# Nanobody substitutions at the interface with an Hsp90 activator homologue

The target was the Activator of Hsp90 ATPase homologue 1/2-like C-terminal domain-containing protein from Bacteroidota.

Target sequence: MKTIEQKFQFNASAVTIYNMLMDSEKHSAFTESECEISAEVDGAFTAYNGYINGKNVELVNGKKIVQPWTCTDFPHDHFSTLTFNLEDNSNGCELHFTQTNVPDNQYDAINEGWFEHYWDKMEVYANEII

Starting nanobody sequence: QVQLQESGGGLVQAGGSLRLSCAASGRTSRYAPRAWFRQTPGKEREFVAAIKGRGDTTLYADSVKGRLTISRGNAKNTVSLQMNVLKPDDTAVYYCAAPKPFSLDDYAYWGQGTQVTVSS

Computed backbone of the complex, before any changes:
Amino acid sequence: MKTIEQKFQFNASAVTIYNMLMDSEKHSAFTESECEISAEVDGAFTAYNGYINGKNVELVNGKKIVQPWTCTDFPHDHFSTLTFNLEDNSNGCELHFTQTNVPDNQYDAINEGWFEHYWDKMEVYANEII
Amino acid sequence: QVQLQESGGGLVQAGGSLRLSCAASGRTSRYAPRAWFRQTPGKEREFVAAIKGRGDTTLYADSVKGRLTISRGNAKNTVSLQMNVLKPDDTAVYYCAAPKPFSLDDYAYWGQGTQVTVSS
């Protein structure tokens, strides 16, 4: 099992990025896929047309999200744990992202996938709605 | 669902060059993995080249190393295959491919293909 650690600077505020992750309509819009999110502790979520699912175990509005997270490429009943930490700065906000318990054979694809399927798309979308 | 469109195929004499392009539609990332495959009648599609990840890591089939170069285009959502010193054996339909979400090489999306014909 491996841990993913990433940092990414957005041109939008921490609360804006938080809402993109936690709002079904915004999440669906930037991914161009079907996403459904119950934005509460113990609330379930799906994303990328059901490829991704999980639940929320800690939420601090505009600052922190912790989620058990899995996808159809993970072993049966295997969950990784995501942690999003968002901090406002003079240029927007910085994300500090970790994902623990990632299967070794999925590490490279998942590690790159966050940039391809999330960070880059979120930045483009955030610029469109401002 | 990403949609892919190849262009730049045609007829060229042996030793010549062509540049293929693959455009992707929809909301896509500058980091998106892409590959080229090729197919001759009666054979399975064979891998040609791939580009993937933030470092633009490239991979080539042994049969094309040193002659073909995959790169990301200047336009967003494009990938190119520069083909130099072409041989009759390079004659094939060339396909652009993309993997399923959160994969680097499980190719699930394919363009219609572009014909490359290399005459002797």

All structures and binding outcomes below were predicted computationally, and none was measured experimentally.

## CDR3 and its neighbouring loops

Within the binder, S103Y greatly decreased predicted affinity relative to the starting design, the initial parent. Ser103 in CDR3 had only grazed target Ala109, whereas the tyrosine lay against target Asp73 and hydrogen-bonded to it. Binder Tyr31, however, lost contact with target Glu116, suggesting that the bulky ring disturbed the fit elsewhere.

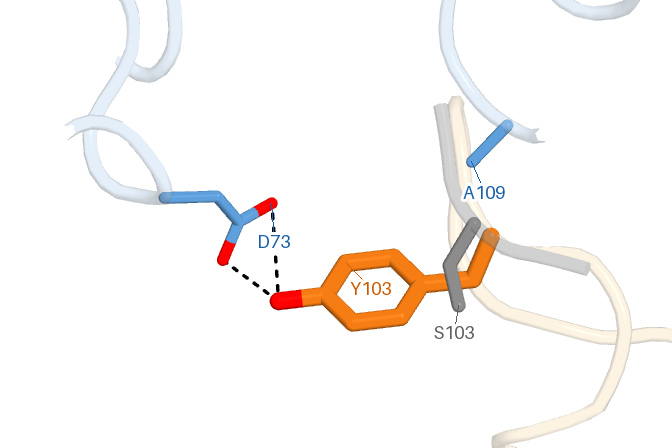
S103Y near target Asp73 and Ala109, with the old side chain gray, the new one orange and target residues blue. These views use one predicted model apiece and draw its polar contacts as dashes; some don't hold up in repeat predictions, and the text doesn't count them.

Y31F+R54K+P101E sent predicted binding far below the parent's. Binder Tyr31 had rested on target Phe115, Glu116 and Asp120, Arg54 had formed a salt bridge with target Glu112, and Pro101 had touched target Tyr48. The variant could not be placed reliably, so its contacts offered no explanation.

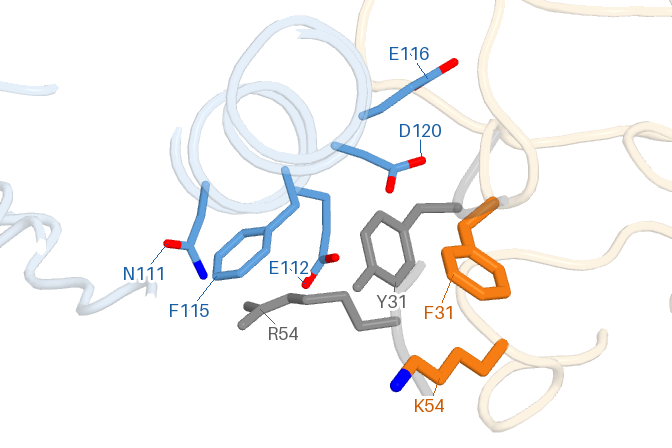
Y31F and R54K laid onto the parent's pose, near target Glu112, Phe115, Glu116 and Asp120.

Taken together, S29K+Y31F+L104K appeared to strongly disfavor binding in the prediction. Binder Ser29 had hydrogen-bonded to target Asp120, and Leu104 had lain against target Asp108, Ala109 and Glu112. Lysines might seem suited to these acidic surroundings, but no dependable binding mode emerged.

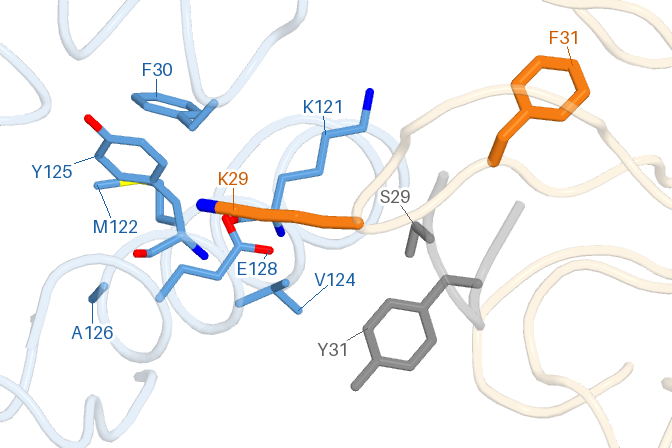
S29K and Y31F laid onto the parent's pose, with target Phe30, Lys121, Val124 and Glu128.

## CDR1 around position 27

The R27K+S29Y+K100V variant was predicted to bind much less strongly than the parent. Binder Arg27 had lain against target Phe30, Glu32 and Lys121 and formed a salt bridge with Glu128. In a shifted pose, Lys27 touched only target Glu32 and Ser33, Tyr29 moved to target Val124, and Val100 lacked the salt bridge that Lys100 had made with target Asp73.

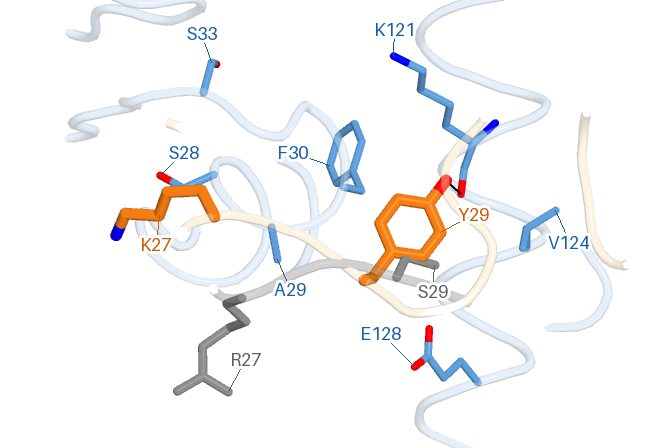
R27K and S29Y, with the parent laid onto the new pose, near target Phe30, Ser33, Val124 and Glu128.

R27G alone sharply reduced predicted affinity. Glycine kept a backbone hydrogen bond to target Glu32 but lost the packing and the salt bridge to target Glu128. Arginine probably suited this site because it combined a long packing surface with a charged tip.

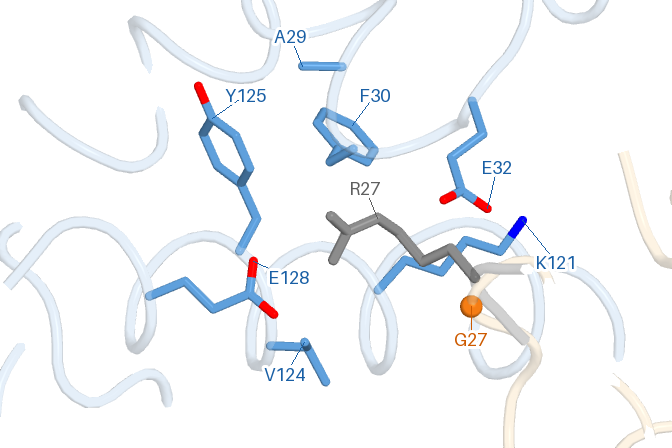
R27G near target Phe30, Glu32, Lys121 and Glu128.

## CDR3 positions 100 to 104 and accompanying sites

With Y31N+K100Y+F102Y, computed binding fell far below the parent's. Binder Phe102 had occupied a largely aromatic pocket lined by target Tyr51, Ile52, Ile110, Gly113, Trp114, His117 and Tyr118. A hydroxyl may be costly to bury there, but the pose was uncertain and the other substitutions could equally have been responsible.

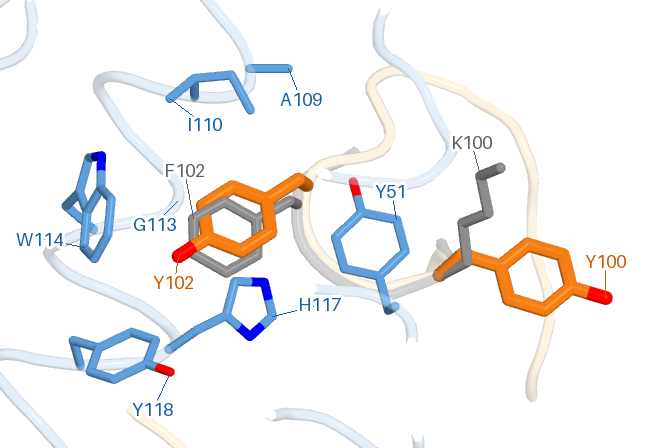
F102Y and K100Y with target Tyr51, Trp114, His117 and Tyr118.

As a set, R27K+R54Y+S103F appeared highly unfavorable to modelled binding. It replaced the binder arginines paired with target Glu128 and Glu112 and again put a ring at position 103. No reliable pose was available to distinguish these effects.

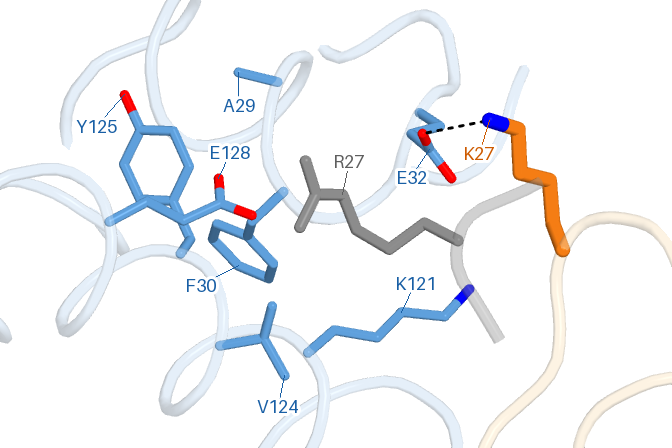
R27K with target Phe30, Glu32, Lys121 and Glu128.

The K100A+P101R+L104V variant was expected to bind far more weakly than the parent. It removed the charge facing target Asp73, replaced the rigid proline beside target Tyr48 and shortened the side chain against target Ala109. Its placement was too uncertain to assign new contacts.

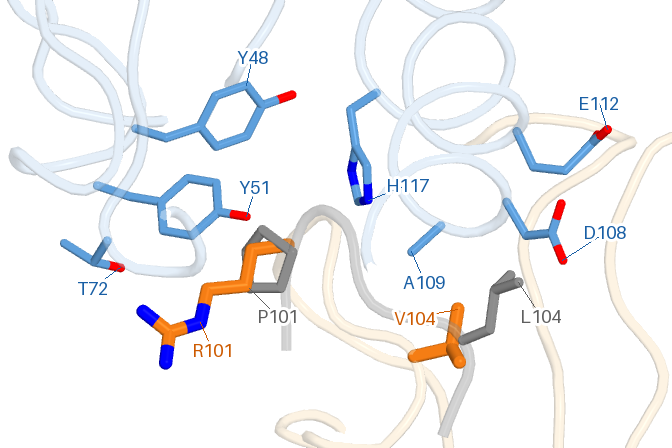
P101R and L104V with target Tyr48, Tyr51, Asp108 and Ala109.

The single substitution K100N decreased predicted affinity. The neutral asparagine touched target Tyr51 instead of pairing with Asp73, and binder Phe102 lost its backbone hydrogen bond to target His117. New contacts elsewhere apparently did not compensate, suggesting that positive charge mattered at position 100.

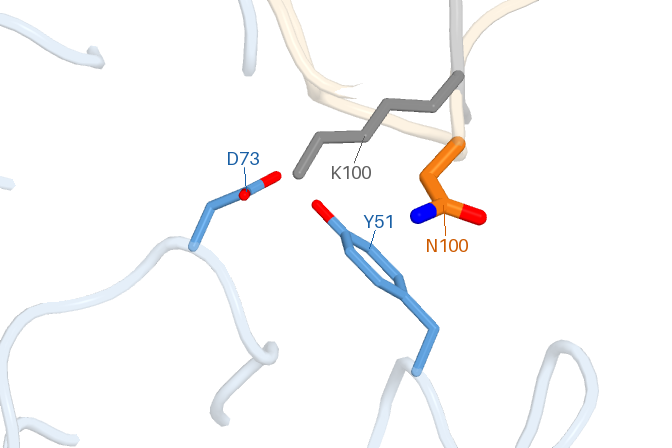
K100N near target Tyr51 and Asp73.

F102I left predicted binding far below the parent's, and no credible pose replaced the original one. Isoleucine is hydrophobic but branched near the backbone, so the target pocket around Trp114 and Tyr118 probably needed the shape and reach of the flat phenyl ring.

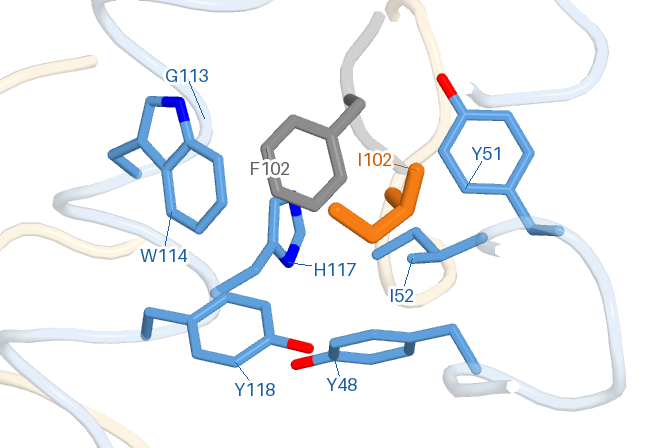
F102I with target Tyr51, Trp114, His117 and Tyr118.

In combination, T28N+R54N+S103N appeared to weaken modelled binding severely. Binder Thr28 and Ser103 had made only glancing contact, making loss of the Arg54 salt bridge to target Glu112 a plausible cause. That substitution was not isolated, however, and the pose was unresolved.

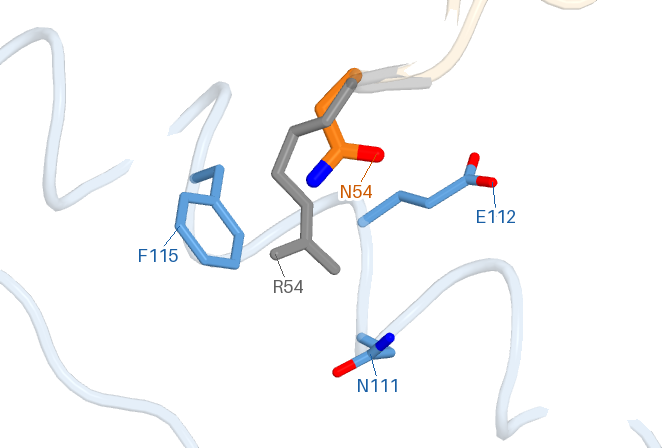
R54N with target Asn111, Glu112 and Phe115.

The K100R variant was predicted to bind more strongly than the parent and became the new parent. Arginine retained the salt bridge to target Asp73, so the contacts alone did not explain the gain. Its longer reach and broad guanidinium group may have met the carboxylate with better geometry.

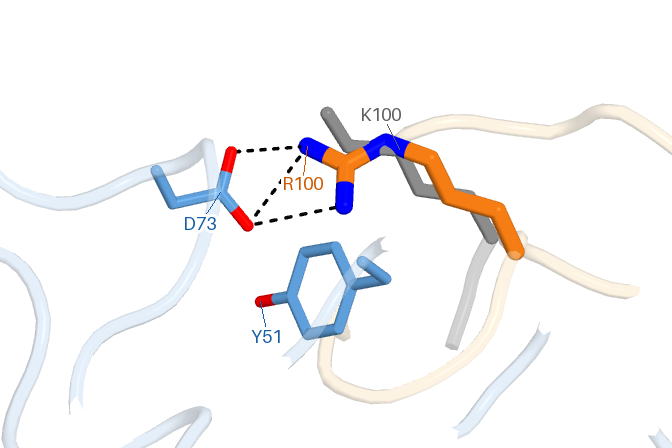
K100R near target Tyr51 and Asp73.

## The loops along the target's acidic helical face

P33Y+G55D+L104W increased the binder's predicted affinity, and all three substitutions were carried forward. Tyr33 made a backbone hydrogen bond to target Glu116, which proline had simply touched, while position 55 remained without stable contact. Trp104 covered target Asp108, Ala109 and Glu112, where the parent's leucine had reached only Asp108 and Ala109. Binder Arg100 also gained contacts with target Tyr51 and Thr72. The broad indole may have helped, but no substitution could be credited individually.

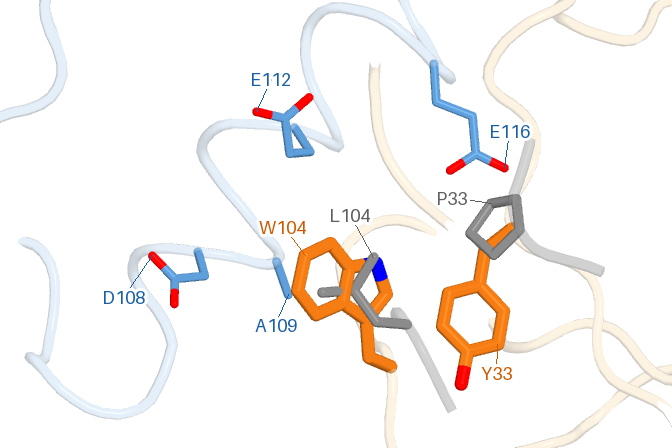
L104W and P33Y near target Asp108, Ala109, Glu112 and Glu116.

S29T+R54Y+W104V brought computed binding steeply down from this new parent. Thr29 lacked serine's hydrogen bond to target Asp120, Tyr54 touched target Glu112 and Phe115 without a salt bridge, and Val104 reached only target Ala109. Binder Asp55 also came close to target Glu112, possibly adding repulsion.

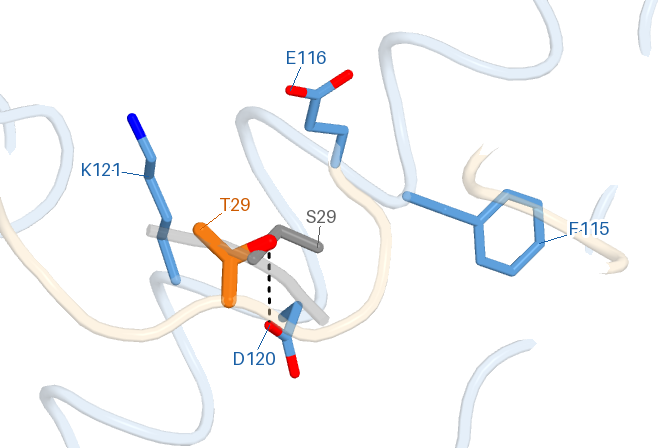
S29T near target Glu116, Asp120 and Lys121.

Jointly, R27V+S29R+R30K appeared to disfavor predicted binding heavily. Val27 could not pair with target Glu128, and Arg29 lay against target Lys121 instead of bonding to Asp120. Binder Arg30 had formed a salt bridge with that same aspartate, whereas Lys30 made no lasting contact. The placement of CDR1's charges therefore seemed to matter, since its net charge was unchanged.

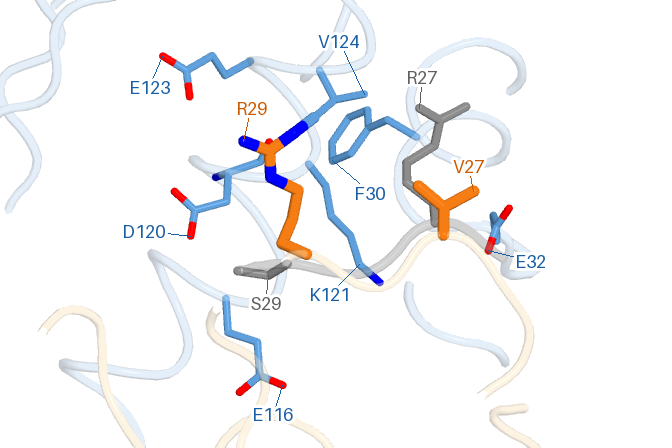
R27V and S29R near target Phe30, Glu32, Asp120 and Lys121.

## CDR3 at the aromatic pocket

The K52F+P101I+S103T variant was predicted to bind more strongly than the parent and replaced it. Ile101 kept proline's contacts with target Tyr48 and His117 and its backbone hydrogen bond to Tyr51, while adding packing against Tyr51. Binder position 52 still had no stable target contact, Thr103 remained peripheral, and Arg100 lost its contacts with target Tyr51 and Thr72. Better nonpolar packing at position 101 was a possible explanation, though it was not tested alone.

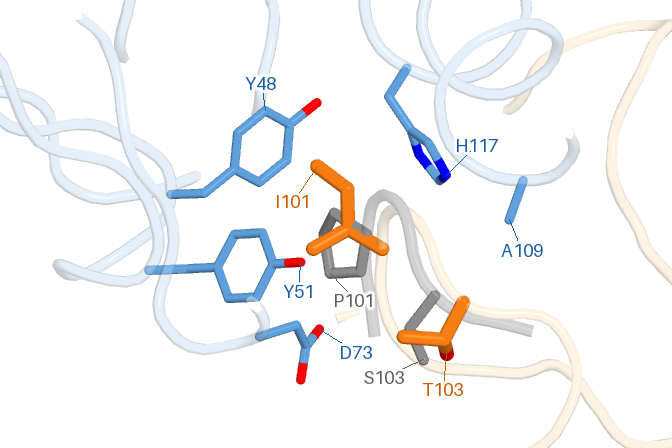
P101I and S103T near target Tyr48, Tyr51, Asp73 and His117.

In this parent, F102L greatly decreased predicted affinity. Leucine still touched target Tyr51 and Ile110 but no longer reached Trp69, Gly113, Trp114, His117 or Tyr118. Binder Thr103 gained a hydrogen bond to target Asp73, but Arg100 lost its salt bridge and Trp104 lost packing, suggesting that the phenyl ring had also positioned the surrounding loop.

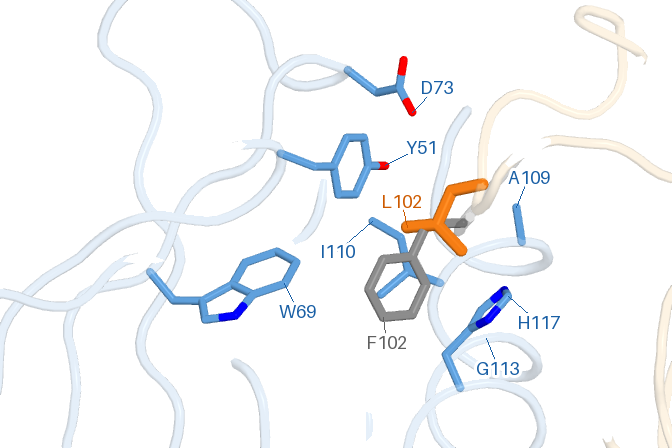
F102L near target Tyr51, Trp69, Ile110 and His117.

## The interface as a whole

The best design carried P33Y+K52F+G55D+K100R+P101I+S103T+L104W. It had a confidently modelled interface and was predicted to bind far better than the starting nanobody.

Final sequence: QVQLQESGGGLVQAGGSLRLSCAASGRTSRYAYRAWFRQTPGKEREFVAAIFGRDDTTLYADSVKGRLTISRGNAKNTVSLQMNVLKPDDTAVYYCAAPRIFTWDDYAYWGQGTQVTVSS

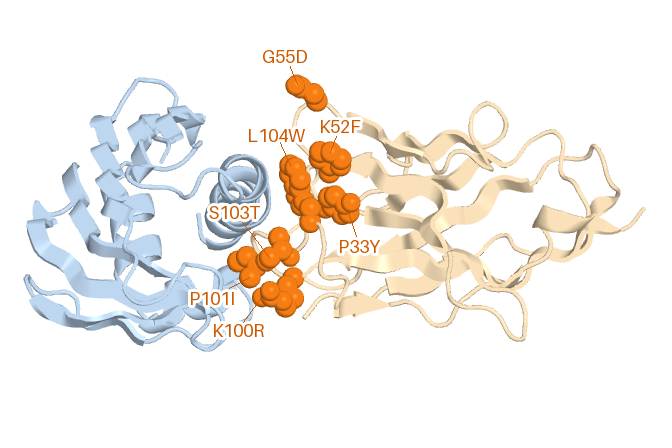
The final complex, with the target pale blue, the binder pale orange and side chains that differ from the start as orange spheres.

The predictions favored phenylalanine at binder position 102, seated in the target's aromatic pocket, and a positive charge at 100 facing target Asp73, preferably arginine. They also favored Arg27, which packed against target Phe30 and paired with Glu128. Single substitutions supported each of these preferences.

On the weaker evidence of combined substitutions, the predictions favored keeping binder Ser29 and Arg30 against target Asp120, Tyr31 on target Phe115 and Glu116, and Arg54 paired with target Glu112. The same caution applied to a nonpolar isoleucine at 101 and a broad tryptophan at 104.

The predictions disfavored aliphatic replacements for Phe102, glycine at 27, a neutral residue at 100 and an aromatic ring at 103, where the small serine and threonine were accommodated. Every variant that added a charge at 29, 101 or 104, or exchanged an interface arginine for lysine, also fared much worse, although always alongside other changes.